# Nanobody swaps against a Vibrio GIY-YIG nuclease family protein

Target, a GIY-YIG nuclease family protein from Vibrio: MQLLDEEWKGWSEWYRLTEVDLRAIPTDVAGTYIIACNESLSRAHGADDQGVLDIGESGNLRGRIRAFKRCATGESKKGHMAGWRYFSLGYHEIHPFESLWVCYRICDDKDAAYREEGRLLRAYVEQHYELPPLNYKFNWSQSESKKEAV

Starting nanobody, numbered sequentially along its chain: DVQLVESGGGLVQPGGSLRLSCAASGFTVSDYTMGWFRQAPGKEREFIGAIIGGINFKYYAVSEKGRFTISRDNSKNTLYLQMNSLRPEDTAVYYCAANRKPRPSPDEDTYDYWGQGTLVTVSS

Backbone model:
């Protein structure tokens, strides 16, 4: 199963994190993103040959990707937990920052971005039986649909 | 100077498997988004899937349902399409294509270079 099969429509090109022009993303727009490396990753029950390190969302997509870059390079330990985990857990020694790529999708609002993140994380867990390496929290957006019934 | 040459097509029985190859010259396959397309007689050319240049991220058309796998051998500058559980409706000319932009696209107009195609016939 592929994370972006039918949902690739509306996703950006893949950009190297060292080269992505964040000014192409409007300020204060919500969105979802994927951070991947250029190598296969070992997982508990096999391999992730797509190299997915982190799947995330934000109500401010531009700022969120910038925060990942700042934390992943060691410039900050605040603002992006997955970026800080990349640096502090030593992933940068195995998968150099120059080998990281980002792909993103602008969403209508924060709720839409949260649901899209949840869909992607669920698809990943269904295939690999765990979250991507830098994710630390699952997204329960399916459970949030019950919120509207109340 | 840029050339893509498909090979590995042929006649195969339903339920069989084939591996198609796409040998590239004049550029490095790992730098380009490499795609596979096919065209059945009397039909529009359709997207099968792609592998993104620079990383190993892959995209597939939903219609393939996990029967097809794209891979790349950078040491041989060659793209592959592994096709399993073949059906008569998979009969088509199969094309590889290259796109300089690092994105999957079902739109054939975004691909800069094309191979000549290789015929796959699935018949009893």
């Amino acid at each position: 199963m592929q994370l972006l099969d039918e949902e690739w429509k509306g996703w950006s090109e893949w950009y190297r994190l060292t080269e992505v022009d964040l000014r192409a993303i409007p300020t204060d727009v919500a969105g979802t993103y994927i951070i991947a490396c250029n190598e296969s990753l070992s997982r508990a029950h096999g391999a992730d040959d797509q190299g997915v390190l982190d799947i995330g969302e934000s109500g401010n997509l531009r700022g969120r990707i910038r925060a990942f870059k700042r934390c992943a390079t060691g410039e900050s330990k605040k603002g992006h937990m997955a970026g800080w985990r990349y640096f502090s857990l030593g992933y940068h020694e195995i998968h150099p920052f120059e080998s990281l790529w980002v792909c993103y999708r602008i969403c209508d609002d924060k709720d839409a971005a949260y649901r899209e993140e949840g869909r992607l994380l669920r698809a990943y867990v269904e295939q690999h039986y765990e979250l991507p390496p830098l994710n630390y929290k699952f997204n329960w957006s399916q459970s949030e649909s019950k919120k509207e019934a109340v | 100077d840029v050339q893509l040459v498909e090979s590995g097509g042929g006649l195969v029985q339903p339920g069989g498997s084939l591996r198609l190859s796409c040998a590239a010259s004049g550029f490095t396959v790992s730098d380009y988004t490499m795609g596979w397309f096919r065209q059945a007689p009397g039909k529009e050319r359709e997207f099968i899937g792609a592998i993104i240049g620079g990383i190993n991220f892959k995209y597939y058309a939903v219609s393939e349902k996990g029967r097809f796998t794209i891979s790349r051998d950078n040491s041989k500058n060659t793209l592959y399409l592994q096709m399993n559980s073949l059906r008569p409706e998979d009969t088509a000319v199969y094309y590889c294509a290259a796109n300089r932009k690092p994105r999957p696209s079902p739109d054939e107009d975004t691909y800069d270079y094309w191979g000549q195609g290789t015929l796959v016939t699935v018949s009893s």

All structures and binding changes below were computed predictions, not measurements.

Mutant 1. The swaps were G54W, F57W and Y59R, all in CDR2. Relative to the starting design, predicted affinity fell sharply. Originally, binder F57 had packed on target L3, L4, W14 and Q50, while binder Y59 had rested on target L4 and W8 and hydrogen-bonded to W14. Binder G54 had only grazed target N38 and W101. The mutant could not be placed reliably, so no single swap could be blamed, and the starting design was kept.

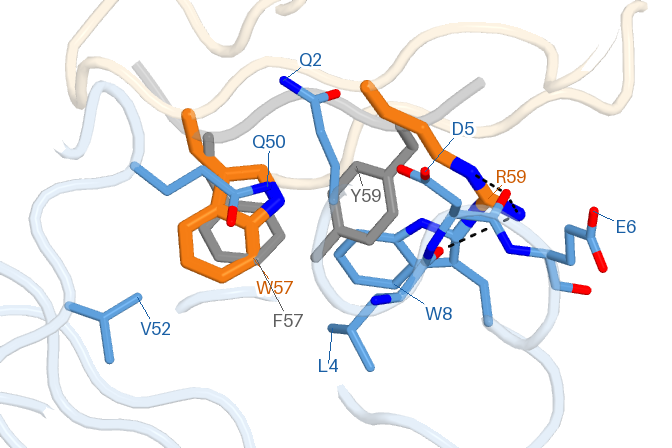
F57W and Y59R, with old side chains in gray, new ones in orange, and target residues including L4, W8 and Q50 in blue. In every panel, a dashed line is a polar contact in that particular model; the description keeps to bonds found in a majority of the models.

Mutant 2. After V29I in CDR1 and I55L and F57W in CDR2, the binder showed a predicted gain in affinity over the starting design. Binder W57 kept target L3, W14 and Q50, gave up L4, and reached I34 and V52, suggesting that the larger ring covered more of this hydrophobic patch. Binder L55 retained target W14, N38 and W101, and position 29 still had no steady contact. Binder Y60 gained a backbone hydrogen bond to target Q2, while binder K58 lost one to target Q50. All three swaps were carried forward.

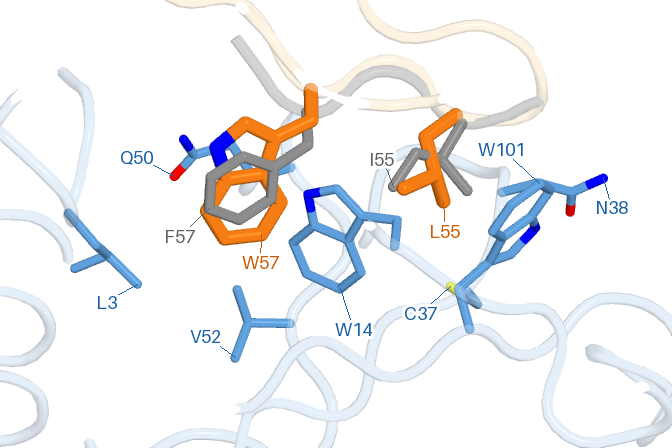
F57W and I55L among target L3, W14, N38, Q50, V52 and W101.

Mutant 3. The binder carrying W57F in CDR2 with P106S and T110D in CDR3 was predicted to underperform the best design so far. Phenylalanine picked up target W8 but no longer reached I34 or V52, a plausible source of the loss. Binder S106 merely brushed target D5, and position 110 made no lasting contact in either form.

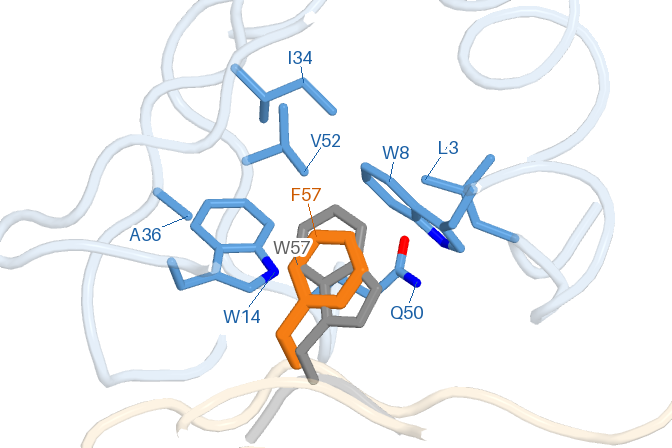
W57F beside target L3, W8, W14, I34, Q50 and V52.

Mutant 4. The only swap was P104I, in CDR3. Relative to the best design so far, predicted affinity rose. Proline had packed on target W8, whereas isoleucine had no steady partner, so the local contacts did not explain the gain. Binder K58 recovered its backbone hydrogen bond to target Q50, perhaps because removing a rigid proline let the binder settle differently. P104I was kept.

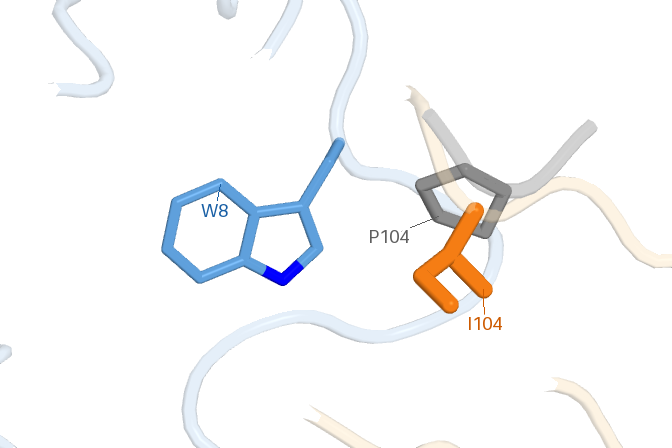
P104I with target W8.

Mutant 5. After W57P and K58R in CDR2 and K101D in CDR3, the binder showed a large predicted loss in affinity against the best design so far. No trustworthy pose emerged. Proline removed the ring that had covered the patch around target W14, and aspartate put a negative charge where binder K101 had lain against target E13. Either could have hurt, but neither was separated from K58R.

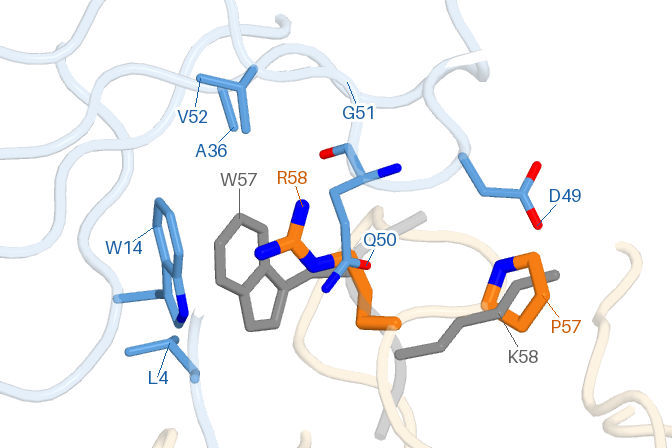
W57P and K58R laid onto the earlier design's pose, with target L4, W14, D49, Q50 and V52.

Mutant 6. The binder carrying P102L and P106S, both in CDR3, outperformed the best design so far in modelled binding. Binder L102 kept the backbone-to-backbone hydrogen bond with target W14 and the packing on W101, and traded packing on target E13 and W14 for a backbone hydrogen bond to E13. Binder S106 hydrogen-bonded to target E6, where proline had only packed. Proline has no hydrogen-bond donor, so both swaps may have suited these acidic neighbours by supplying one. Both were carried forward.

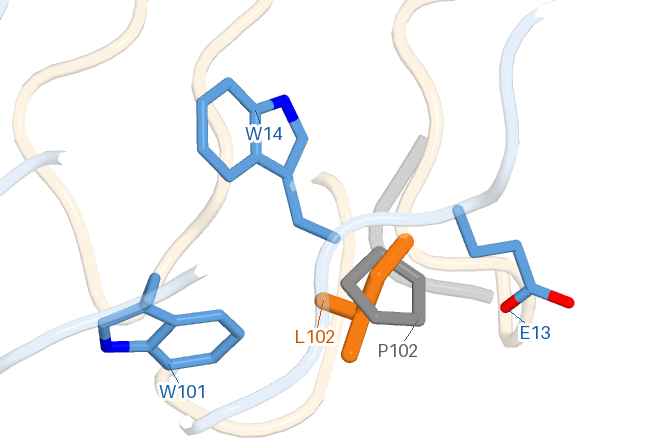
P102L next to target E13, W14 and W101.

Mutant 7. The swaps were I52L in CDR2 and R103S and I104M in CDR3. Predicted affinity dropped below that of the best design so far. Binder L52 still sat on target W14, binder S103 only skimmed target E13, and binder M104 now packed on target W8 and W11. The pose shifted, however, breaking the salt bridge between binder D31 and target R16 and parting binder L55 from target N38. The new contacts apparently did not make up for those lost.

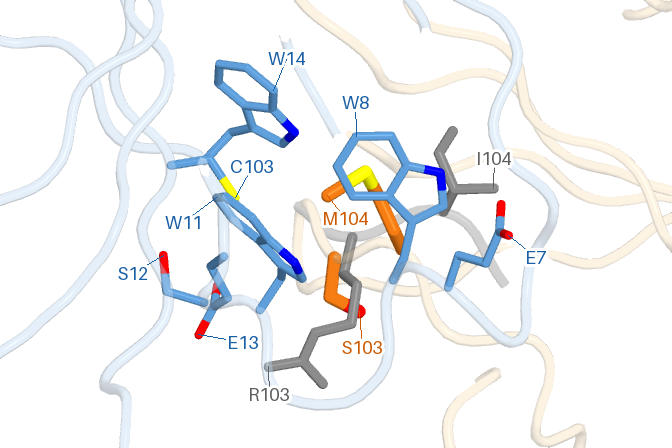
I104M and R103S near target W8, W11, S12 and E13.

Mutant 8. After N56D in CDR2 and I104L in CDR3, the binder showed a steep loss in predicted affinity relative to the best design so far. Position 56 touched the target only lightly either way, and binder L104 lost isoleucine's faint contact with target E6. Repulsion between the new aspartate and target D49 was a possible cause, but the modest contact changes did not account for so large a drop.

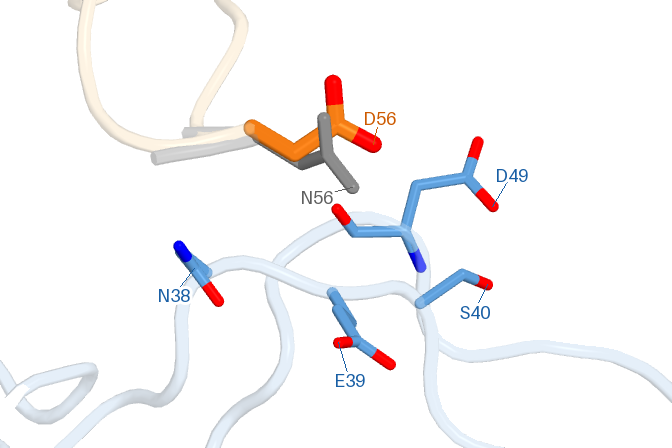
N56D with target N38, E39, S40 and D49.

Mutant 9. The binder carrying G54A and L55F in CDR2 with K101Y in CDR3 was predicted to bind far more weakly than the best design so far. Binder L55 had fitted against target W14, A36, N38 and W101, with binder G54 just alongside, and binder K101 had rested on target E13. Extra bulk in CDR2 may have crowded the site, though the mutant gave no dependable pose in which to check.

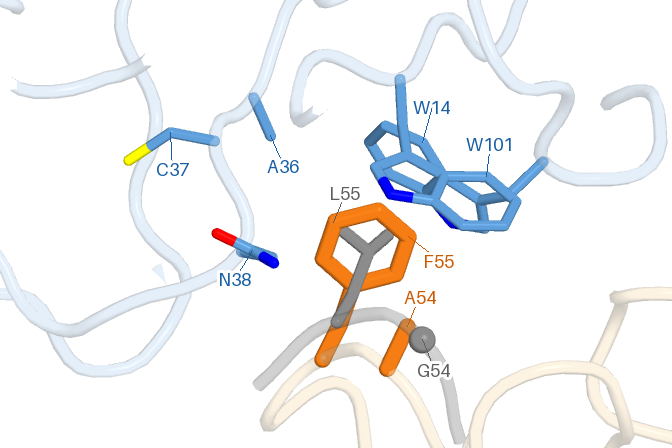
L55F and G54A beside target W14, A36, N38 and W101.

Mutant 10. The swaps were N56Y in CDR2 and L102K and S105N in CDR3. Compared with the best design so far, computed affinity was lowered. Binder Y56 added packing on target N38 and E39. Binder K102 preserved the backbone hydrogen bonds to target E13 and W14 and packed on W14 and W101, while position 105 moved its light touch from target E6 to D5. These contacts offered no clear reason for the loss.

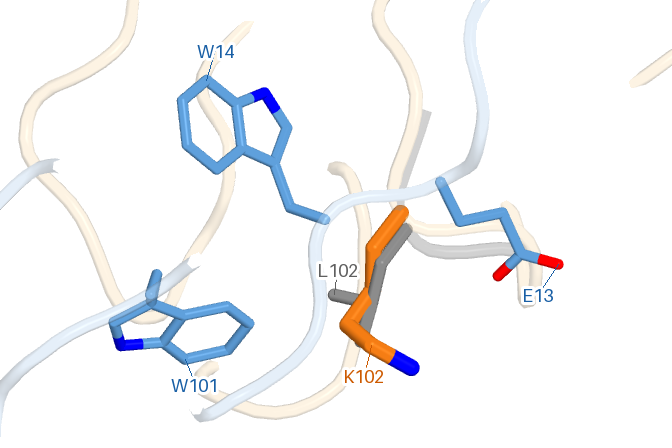
L102K with target E13, W14 and W101.

Mutant 11. After S30N in CDR1 and W57F in CDR2, the binder showed a predicted loss in affinity against the best design so far. Phenylalanine held target W8, W14 and Q50 but let go of L3, L4, I34 and V52. Binder N30 lost serine's glancing contact with target R16 and W101. The pose moved, with binder S106 gaining a hydrogen bond to target D5 and binder D31 losing its salt bridge to target R16.

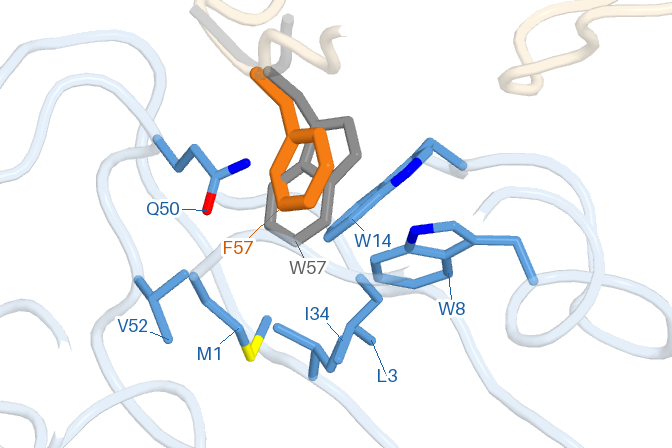
W57F among target M1, L3, W8, W14, I34, Q50 and V52.

Mutant 12. The binder carrying W57F alone underperformed the best design so far in predicted binding. The smaller ring again lost target L3, L4, I34 and V52, and binder D31 again lost its salt bridge to target R16, this time without S30N. This isolated tryptophan's advantage at position 57, and suggested that its broad ring both covered the hydrophobic patch and helped hold CDR1 against the target.

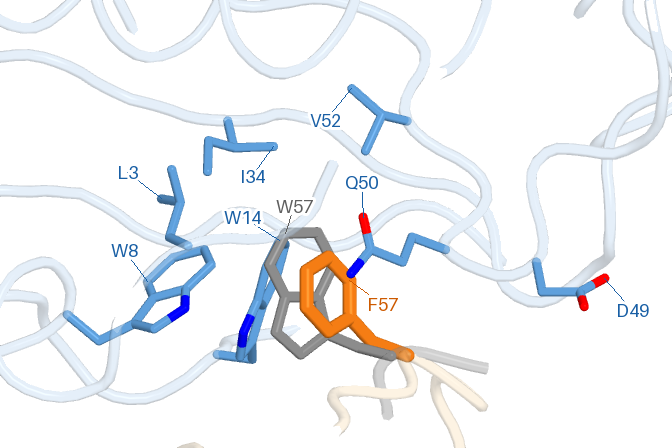
W57F with target L3, W8, W14, I34, Q50 and V52.

Mutant 13. The swaps were W57F in CDR2 and L102G and I104F in CDR3. Predicted affinity fell far below that of the best design so far. Binder F57 lost target L4, W8 and I34, although binder F104 now packed on target W8. Binder G102 retained its backbone hydrogen bonds but had no side chain to lay on target W101. The drop exceeded that from W57F alone, implying a further cost from one or both CDR3 swaps.

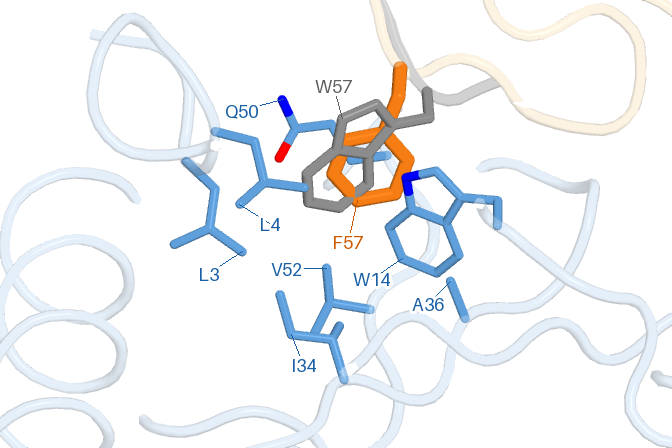
W57F near target L3, L4, W14, I34, Q50 and V52.

Mutant 14. After G54Y, L55Y and W57M, all in CDR2, the binder showed a large loss in modelled affinity relative to the best design so far. Its placement on the target was too uncertain to assign contacts. The tyrosines may have been too bulky for the surface around target N38 and W101, and flexible methionine probably made a poor substitute for tryptophan's flat ring.

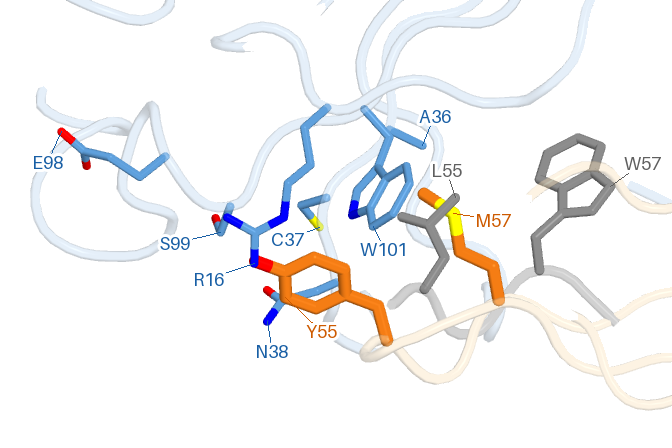
W57M and L55Y with target R16, A36, N38 and W101.

Mutant 15. The binder carrying L55W, W57I and Y59T in CDR2 was predicted to bind much more weakly than the best design so far. The swaps enlarged the side chain that had met target A36 and N38, shrank the one that had reached target I34 and V52, and removed the ring that had lain on target Q2 and E6. Without a reliable pose, their separate effects remained unresolved.

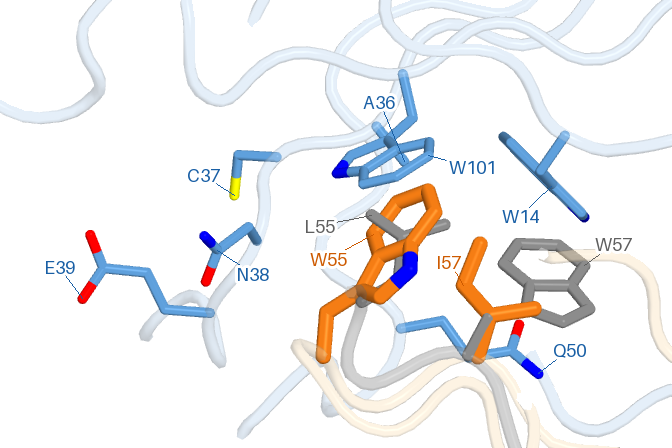
L55W and W57I beside target W14, A36, N38, Q50 and W101.

Mutant 16. The only swap was D31I, in CDR1. Relative to the best design so far, predicted affinity decreased. Aspartate had formed a salt bridge with target R16, whereas isoleucine found no stable contact. The simplest reading was that this charge pair contributed to the interface and that a nonpolar side chain could not replace it.

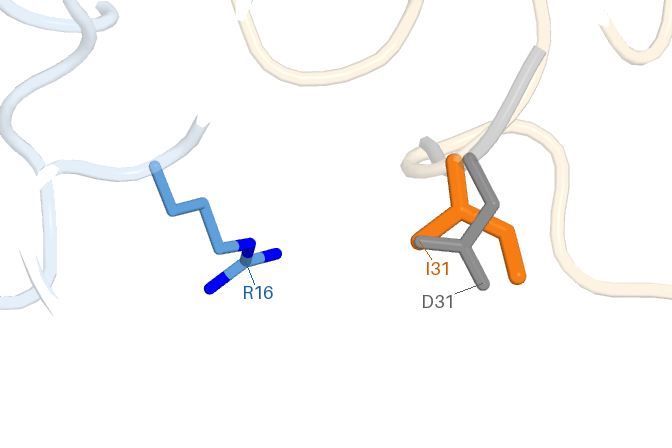
D31I with target R16.

Mutant 17. After W57Y and K58R in CDR2, the binder showed a loss in predicted affinity against the best design so far. Where lysine had only grazed target Q50, binder R58 made a backbone hydrogen bond to it and a salt bridge to target D49. Binder N56 also gained contacts with target E39 and S40. However, binder Y57 kept only target L4, W14 and Q50, and the lost hydrophobic packing probably outweighed these additions.

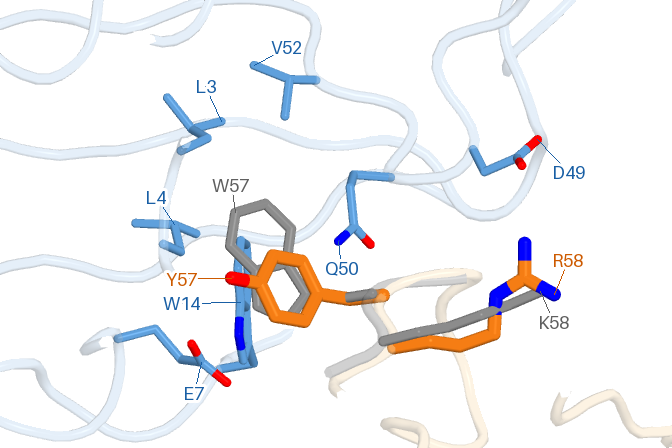
W57Y and K58R among target L3, L4, W14, D49, Q50 and V52.

The best design overall was mutant 6, which carried V29I, I55L, F57W, P102L, P104I and P106S. It was predicted to bind far better than the starting nanobody, and its interface was modelled with confidence.

Final sequence: DVQLVESGGGLVQPGGSLRLSCAASGFTISDYTMGWFRQAPGKEREFIGAIIGGLNWKYYAVSEKGRFTISRDNSKNTLYLQMNSLRPEDTAVYYCAANRKLRISSDEDTYDYWGQGTLVTVSS

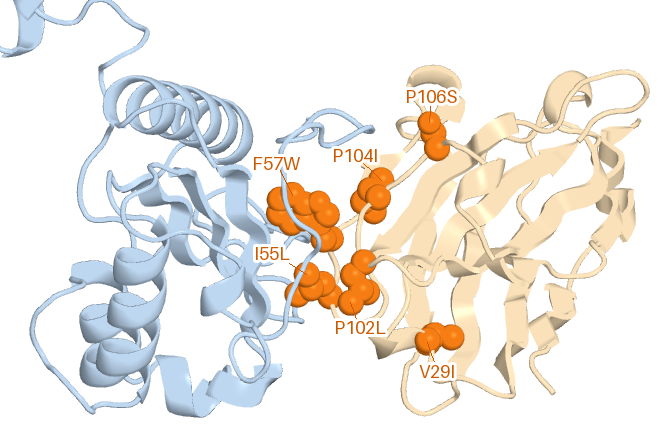
The whole final complex, with the target in pale blue, the binder in pale orange, and side chains that differ from the start as orange spheres.

The predictions favored a binder that covered the hydrophobic surface around target W14 with CDR2. The clearest preference was for tryptophan at binder position 57, spanning target L3, L4, W8, W14, I34, Q50 and V52. Medium aliphatic side chains accompanied it, with binder I52 on target W14 and binder L55 on target W14, A36, N38 and W101, although neither position was tested alone.

Around that core, the predictions favored aspartate at binder position 31, paired with target R16. In CDR3, leucine at 102 offered backbone hydrogen bonds to target E13 and W14 plus packing on W101, and serine at 106 bonded to target E6; these two were favored as a pair. Isoleucine was preferred to proline at 104 without a steady contact of its own. Binder Y59, Y60 and K101 completed the interface along target Q2, E6 and E13.

The swaps most clearly worth avoiding were a smaller side chain at binder position 57 and loss of the acid at 31. Added bulk at 54 or 55, aspartate at 56 or 101, and glycine at 102 all accompanied large predicted losses, but only alongside other swaps. Extra contacts at the rim did not rescue predicted binding once the tryptophan was gone.